Substitutions in a minibinder against a Vagococcus DUF1643 protein

The starting design was a 63-residue helical minibinder, modelled against a mostly loop-built surface of a DUF1643 domain-containing protein from Vagococcus. All structures and binding effects here were computed, not measured in a lab.

Target sequence: MKVETHTIKNEVFLSDDRQNRYLLQRTWGSENQAIVAVITLKPVSVSGVENDLTTMLIQNHVVEMGYQGYLVANLVSGIDSSKKLSETLLDRETEDELLKEVLNKKEVQQIIIGCGSVVTQKGFAQERLKEILSLLTKTNQHKVVAIVDDDNRPIHPLVPSIRNQPWTLKKIKI

Starting design: HRSKEEQKGLELLAKYVKDLGAEFSFETLRGITEDSIISLQEFADDEEVELMKNFWIKYVVNQ

Folding the sequences together gives this model.
């Protein structure tokens, strides 16, 4: 019998009233290990230890890719479940300041768009994604890829057909 | 044959399944679990999630 011990550092970046989750960060390697950033739509929980299905799928894929951690960033930060994805859930100044700092870290090897096909349509999600990507340095703009289907269209981690398959990551134009 | 609320639930499911990037089909809907419908809170509000859940239970789970 062999016992292996694993430690995961969980960090959640919250507003004082816990109505906004700006970032989830999970690492299980040394501080300077390679990590990825994954951009999704909005947070559904403020818990640093409970998993929603999207976060569980992200973590398992990141482990399979061989990275030592990940950041989950969102288009908005508000968790108010009475509101759908919209500008009313956006705390732009706080979010943009934090995302500019963390998405441009050298440890971030890829910036993965996992927002689904909604970002290919004219609307708030597309405009907000463009704003977030404009915060990147030229170096980190070259690290942007999306999860895509067989037709190279952006898809979300929740799509059932890809949950147990490696992600296909490609550059896309938004 | 469907109530207004049931028709709305179907329409919302079709919209949000498409927004994920999935094909809207019975096979896709059967692959969605209750946890997956709750995760549609990334797009939808509580009222929309409830309508989608009620349609899914009645026409997909209880078939």
């Amino acid at each position: 019998m062999k016992v292996e011990t694993h430690t995961i550092k969980n960090e959640v970046f919250l507003s004082d009233d816990r109505q906004n989750r700006y970032l989830l960060q999970r690492t299980w390697g040394s501080e300077n290990q390679a990590i990825v950033a994954v951009i999704t739509l909005k947070p559904v929980s403020v818990s640093g230890v409970e998993n929603d299905l999207t976060t569980m799928l992200i973590q398992n894929h990141v482990v399979e890719m061989g990275y030592q951690g990940y950041l989950v960033a969102n288009l908005v930060s508000g968790i108010d479940s009475s509101k759908k994805l919209s500008e009313t859930l956006l705390d732009r100044e706080t979010e943009d300041e934090l995302l500019k700092e963390v998405l441009n870290k050298k440890e971030v090897q890829q910036i993965i768009i996992g927002c689904g096909s909604v970002v290919t349509q004219k609307g708030f999600a597309q405009e907000r994604l463009k704003e977030i990507l404009s915060l990147l340095t030229k170096t980190n703009q070259h690290k942007v890829v999306a999860i895509v289907d067989d037709d190279n269209r952006p898809i979300h981690p929740l799509v059932p057909s890809i949950r147990n398959q490696p992600w296909t990551l490609k550059k896309i134009k938004i | 044959h469907r109530s207004k609320e049931e028709q709305k639930g179907l329409e919302l499911l079709a919209k949000y399944v498409k927004d994920l990037g999935a094909e809207f089909s019975f096979e896709t809907l059967r692959g969605i679990t209750e946890d997956s419908i709750i995760s549609l809170q990334e797009f939808a509000d509580d009222e929309e999630v409830e309508l989608m859940k009620n349609f899914w239970i009645k026409y997909v789970v209880n078939q």

The end of the binder's first helix sat against target Ser117, Val118, His156 and Leu158. Its third helix lay across target Leu41, Lys42 and Thr54, while the following loop and the start of the fourth helix met the target loop from Ser81 to Lys84. Each round made substitutions in the working design, meaning the best one so far.

Round 1 tried G31I+E42W, and the variant was predicted to bind far more weakly than the start. Binder Gly31, in the second helix, had only grazed target Pro160 and Arg163. Binder Glu42, in the third, had rested on target Leu41 and Thr54 and hydrogen bonded to Thr54 and His156. The variant could not be placed reliably. A bulky indole may not fit that polar site, but neither substitution was tested alone.

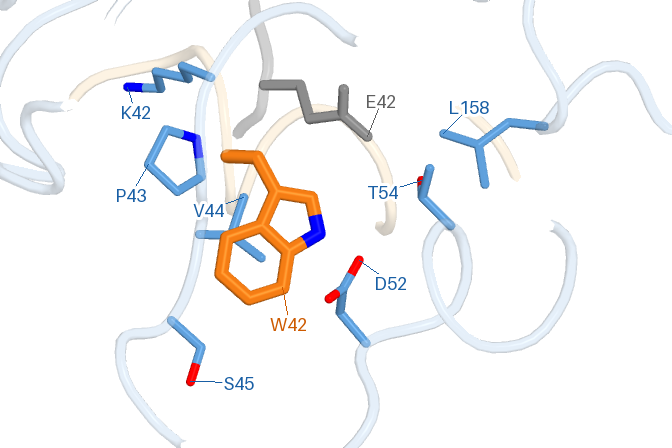
E42W laid onto the earlier design's pose near target Lys42, Asp52 and Thr54, with the old side chain gray, the new one orange and target residues blue. Here and below, any dashes link polar atoms that lie close in one sampled model; the text counts only contacts that most of the models share.

In round 2, the computed outcome of E42M was a loss of binding. Methionine still lay against target Leu41 and also touched His156, but the hydrogen bonds to Thr54 and His156 were gone. Hydrophobic contact from a side chain of similar length apparently could not replace the carboxylate's oxygen acceptors.

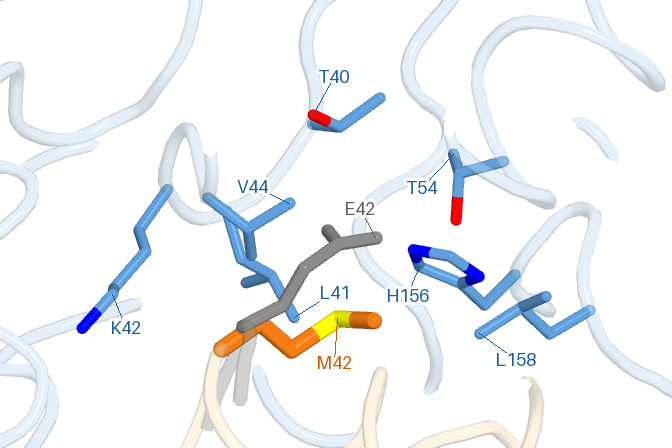
E42M beside target Leu41, Thr54 and His156.

Round 3 looked at D45K, and the predicted call was no real effect on binding. In the loop after the binder's third helix, either residue leaned on target Ser82, Lys83 and Lys84. Elsewhere, binder Phe43 gained contact with target His156, while binder Glu48 lost its salt bridge to target Lys84. Those shifts may have offset each other, and Asp45 stayed.

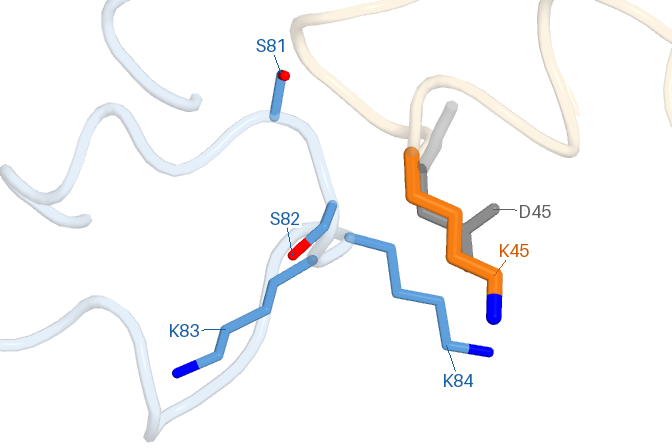
D45K alongside target Ser81, Ser82, Lys83 and Lys84.

Computed against the working design, A22V+E42M in round 4 came out strongly negative for binding. Binder Ala22, in the loop after the first helix, had nestled against target Val159, and the variant had no dependable bound structure. Since E42M alone had cost less, the branched valine probably added trouble, perhaps by crowding a spot suited to a methyl group.

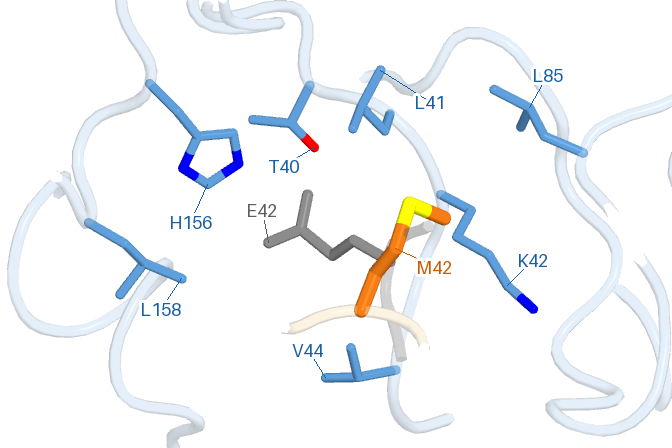
E42M among target Leu41, Lys42, His156 and Leu158.

In round 5, there was reason to expect that E42Q+F43L made binding neither stronger nor weaker. Glutamine preserved the hydrogen bonds to target Thr54 and His156, suggesting that they did not require a charge. Next door in the third helix, leucine kept phenylalanine's contact with target Leu41 and its backbone hydrogen bond to Leu85, but no longer reached Val118. The pair was not kept.

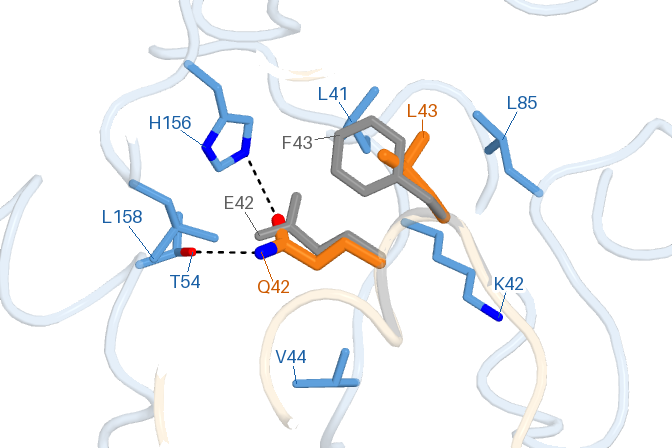
E42Q+F43L with target Leu41, Thr54, Leu85 and His156.

Basically, G21H in round 6 pushed predicted binding sharply downward. Binder Gly21 sat just past the first helix, skimming target Ser117, Asp149, Pro154, Ile155 and Val159. With histidine there, no convincing complex emerged. Such an enclosed spot probably had no room for a ring, and the turn may also have needed backbone angles that glycine adopts most easily.

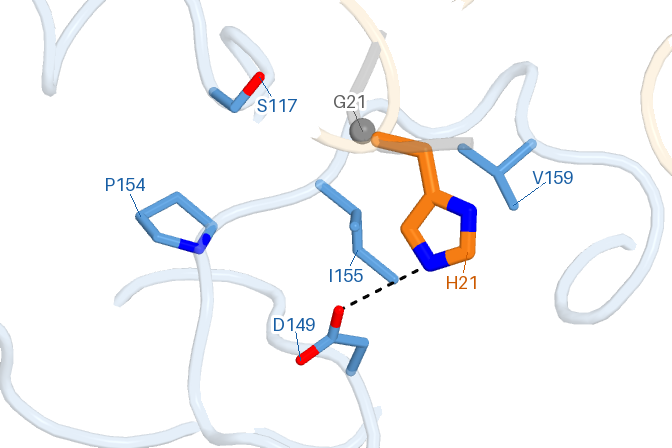
G21H amid target Ser117, Asp149, Pro154, Ile155 and Val159.

Round 7 set F43L alone against the working design, and the variant was predicted to bind tighter. Leucine again held on to target Leu41 and the Leu85 backbone while giving up Val118. The neighboring binder Ala44 gained a backbone hydrogen bond to target Lys42, so the smaller side chain may have let this stretch settle closer. F43L was carried forward.

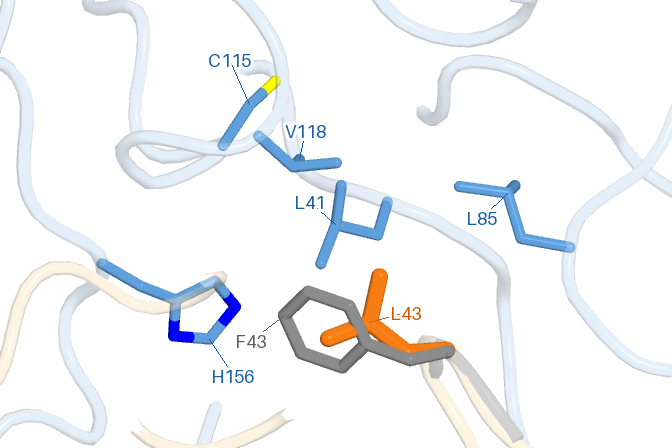
F43L near target Leu41, Leu85 and Val118.

The modelled outcome of D46E in round 8 was no real change in binding. At the start of the binder's fourth helix, glutamate retained aspartate's hydrogen bonding and packing with target Ser81 and extended to Ser82. Meanwhile, the bond from binder Ala44 to target Lys42 disappeared. The extra methylene seemed to buy nothing overall, so Asp46 remained.

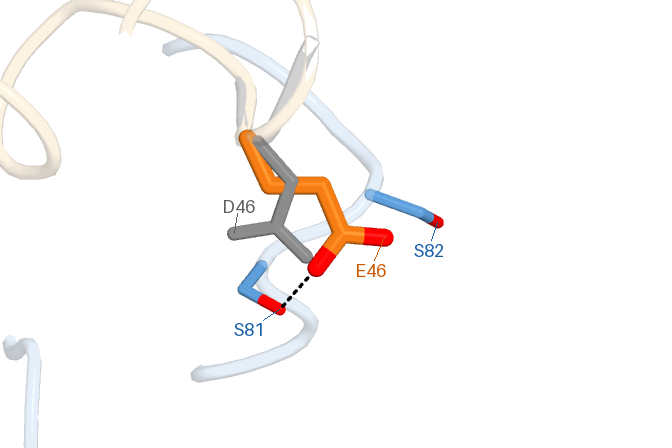
D46E next to target Ser81 and Ser82.

Round 9 examined E48W, and the prediction was greatly reduced binding. Binder Glu48, in the fourth helix, had formed a salt bridge with target Lys84, which tryptophan cannot do. The variant's placement was uncertain. That bridge had vanished without a net penalty in round 3, however, so the bulk of the new ring may have mattered as well.

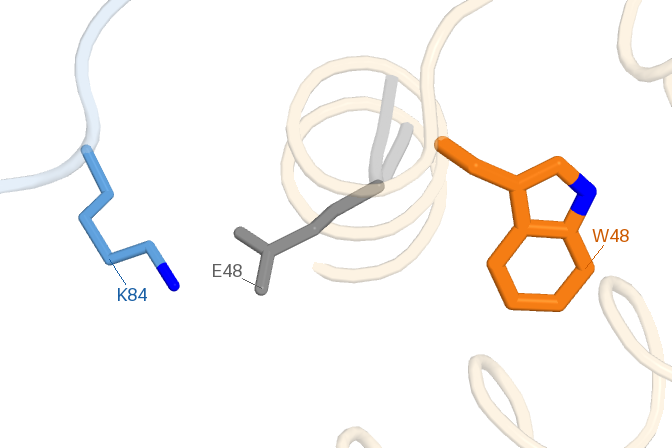
E48W overlaid on the earlier design's pose beside target Lys84.

For round 10, L20V+E42W was computed to be heavily negative for binding. Binder Leu20, at the end of the first helix, had packed against target His156 and Leu158 and made a backbone hydrogen bond with His156. No trustworthy pose remained to inspect. Valine is shorter and less comfortable in a helix, and tryptophan removed the acceptors at binder position 42, so either or both could have been responsible.

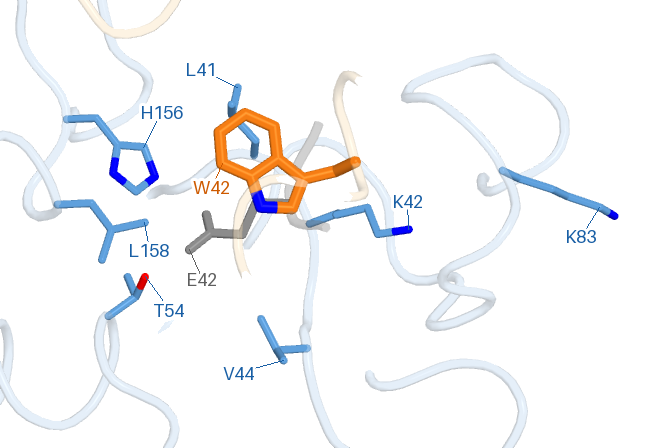
E42W with target Leu41, Lys42, Thr54 and His156.

Round 11 gave reason to expect that I32F made binding stronger. Binder Ile32, in the loop between the second and third helices, had made no lasting contact, whereas phenylalanine reached target Pro160. Aromatic rings stack well on proline, which plausibly outweighed the lost contact between binder Leu20 and target Leu158. I32F joined F43L in the working design.

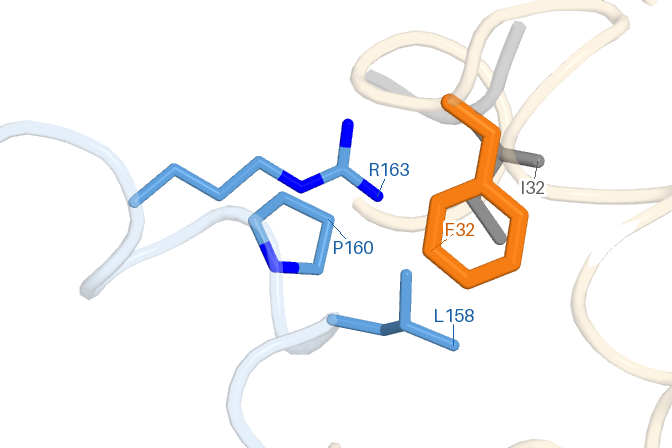
I32F near target Leu158, Pro160 and Arg163.

In round 12, Q41R+E42Q moved predicted binding essentially nowhere. Binder position 41, in the third helix, kept its backbone hydrogen bond to target Lys42. Glutamine at binder position 42 removed a negative charge lying close to target Asp52 and still bonded to Thr54, but lost the bond to His156. Less repulsion may have balanced less hydrogen bonding, and neither substitution was retained.

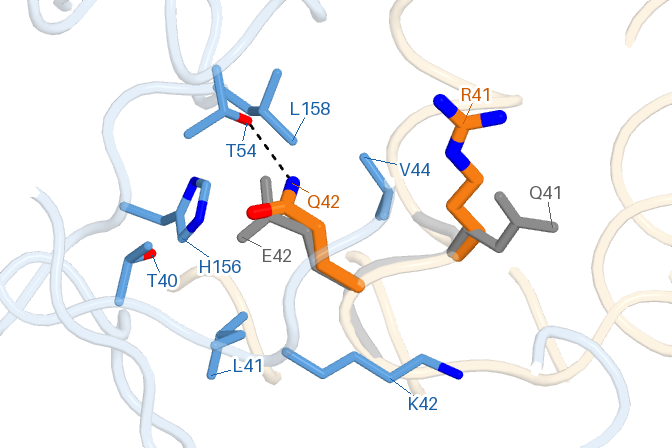
Q41R+E42Q beside target Lys42, Val44, Thr54 and His156.

Round 13 compared K53R with the working design, and the two were predicted to bind about the same. Neither residue at this position in the binder's fourth helix made steady contact with the target. Swapping one positive side chain for another there gave no reason to change the design.

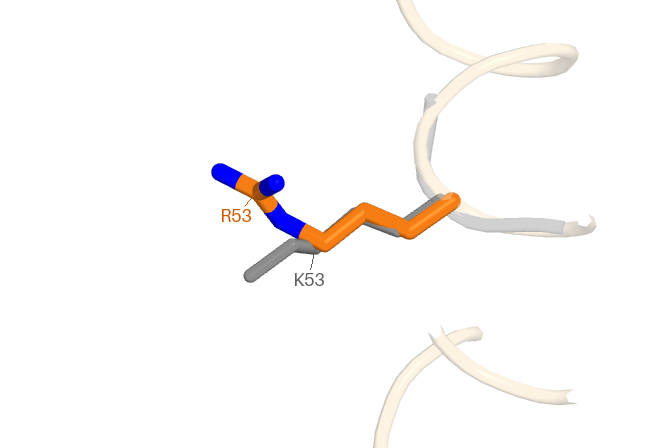
K53R, with no target residue close enough to be drawn.

The predicted outcome of S39V in round 14 was a loss of binding. Both serine and valine, in the binder's third helix, rested against target Leu158, so the contacts did not explain the drop. Valine's branching or the missing hydroxyl might have been responsible.

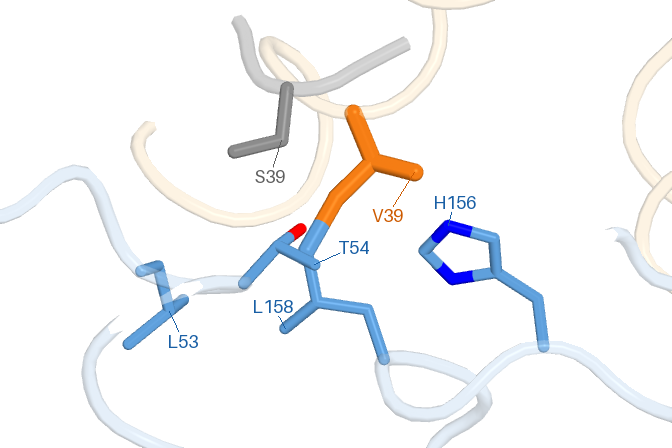
S39V near target Leu53, Thr54, His156 and Leu158.

Round 15 looked at L20E+T28F, and the computed call was much reduced binding. Binder Leu20 had been lying against target His156, and binder Thr28, in the second helix, against target Pro160. The variant found no well-defined position. Burying a charge in place of leucine could be costly, as could crowding the proline with a new ring, but the effects could not be separated.

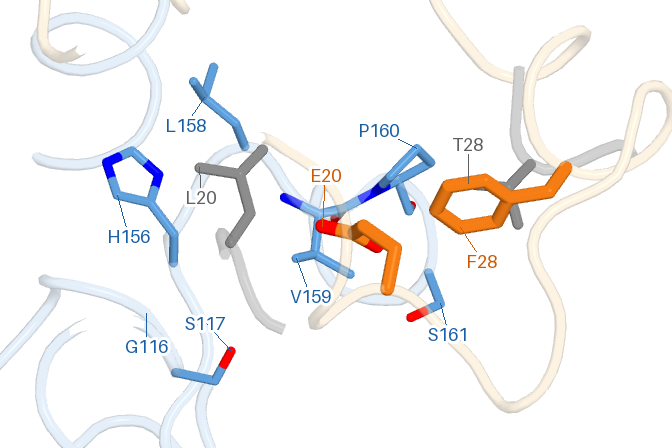
L20E+T28F laid onto the earlier design's pose near target His156, Leu158 and Pro160.

D46E returned in round 16, now with I32F present, and its computed effect on binding was flat. As before, glutamate preserved the interactions with target Ser81 and added contact with Ser82. Either acidic residue seemed adequate, and the working design kept aspartate.

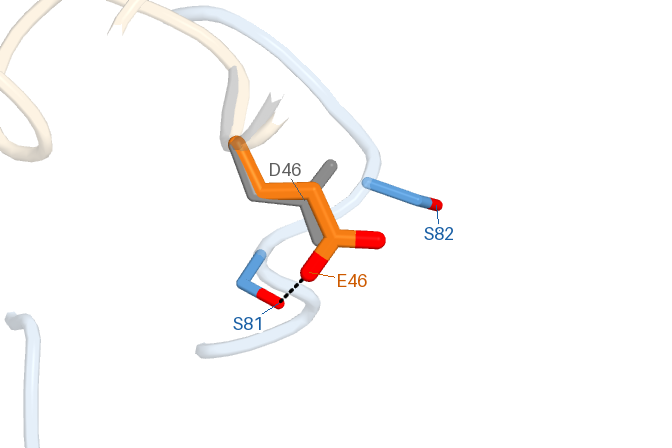
D46E beside target Ser81 and Ser82.

In round 17, the reversal L43F was expected to leave binding neither stronger nor weaker. Phenylalanine added contact with target Val118 and His156. Binder Leu20, Gly31 and Asp35 also picked up target Leu158, Arg163 and Leu53, respectively, while binder Glu42 lost a backbone hydrogen bond with target Lys42. Broader contact brought no gain, and leucine's earlier advantage apparently depended on the surrounding sequence. Leu43 stayed.

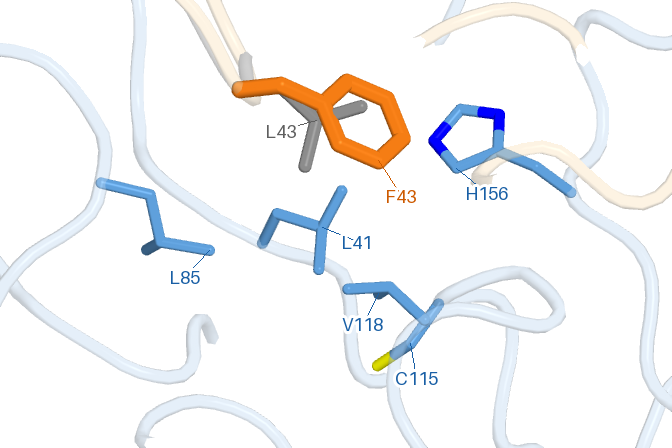
L43F among target Leu41, Leu85, Val118 and His156.

In round 18, G31Q+D35Q pushed modelled binding upward. Where glycine had only brushed the surface, binder Gln31 lay against target Pro160 and made a backbone hydrogen bond to Arg163. Binder position 35, in the third helix, stayed in glancing contact with target Leu53. Binder Leu20 regained target Leu158, while binder Ser36 lost its hydrogen bond to target Arg163. The contacts pointed toward position 31, but glutamine also favors helices more than either residue it replaced, so the credit belonged to the pair. Both were carried forward.

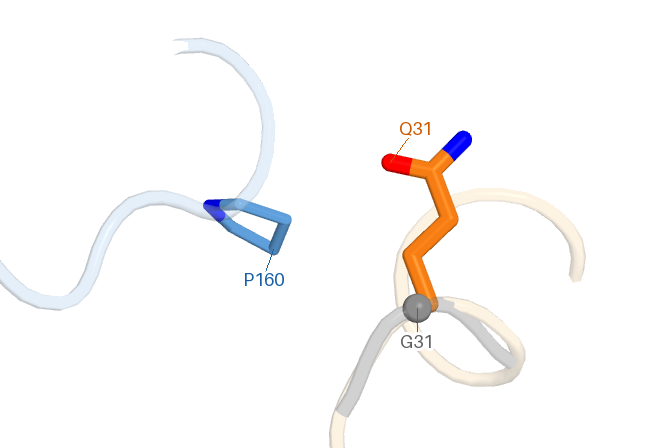
G31Q next to target Pro160.

Round 19 put K4E+Q41R against the working design, and predicted binding was about equal. Binder position 4, early in the first helix, had no stable target contact with either charge. Arginine at binder position 41 reproduced glutamine's backbone hydrogen bond to target Lys42 and its contact with Val44. The pair was not adopted.

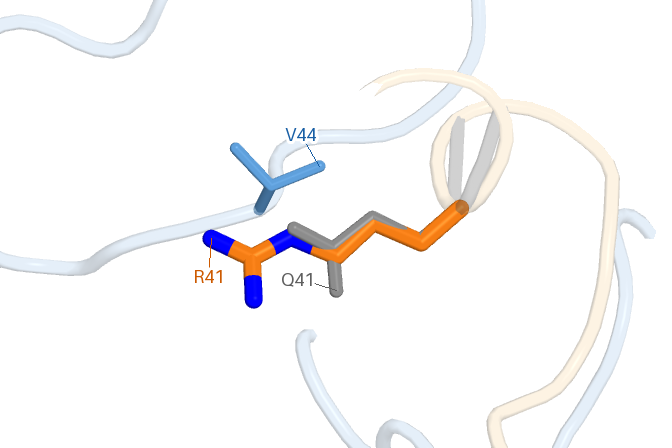
Q41R beside target Val44.

The best design overall was the one from round 18, carrying G31Q+I32F+D35Q+F43L. It was predicted to bind far better than the start, and its interface was modelled with confidence.

Final design: HRSKEEQKGLELLAKYVKDLGAEFSFETLRQFTEQSIISLQELADDEEVELMKNFWIKYVVNQ

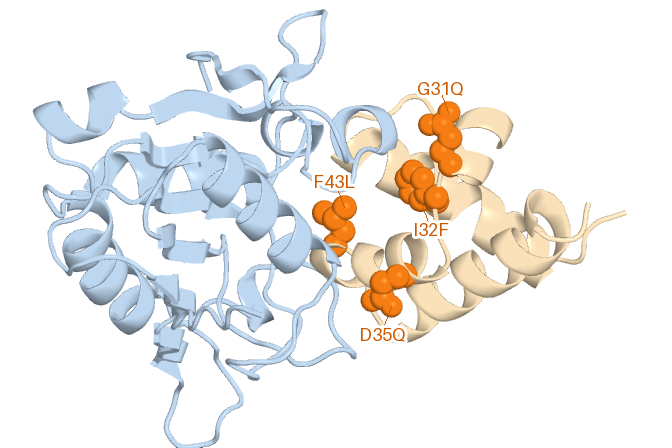
The whole final complex, with the target pale blue, the binder pale orange and side chains that differ from the start as orange spheres.

Taken together, the predictions favored a hydrogen-bonding side chain at binder position 42, facing target Thr54 and His156. Glutamate served well, and glutamine was tolerated in paired substitutions. Position 43 suited a hydrophobic residue against target Leu41, with leucine matching or beating phenylalanine. Around target Pro160, the predictions favored an aromatic ring at binder position 32, along with the glutamine pair at 31 and 35.

The rest of the modelled interface rested on binder residues 18 to 20 bonding through the backbone to target Ser117, Val118 and His156, and on acidic residues at binder positions 46 and 48 facing target Ser81 and Lys84. Small residues were preferred at binder positions 21 and 39, and probably 22, while the swaps tried at 4, 41, 45 and 53 made little difference. The predictions argued against a hydrophobic residue at binder position 42, a ring at 21, valine at 39 and tryptophan at 48, and, on paired evidence only, against replacing binder Leu20.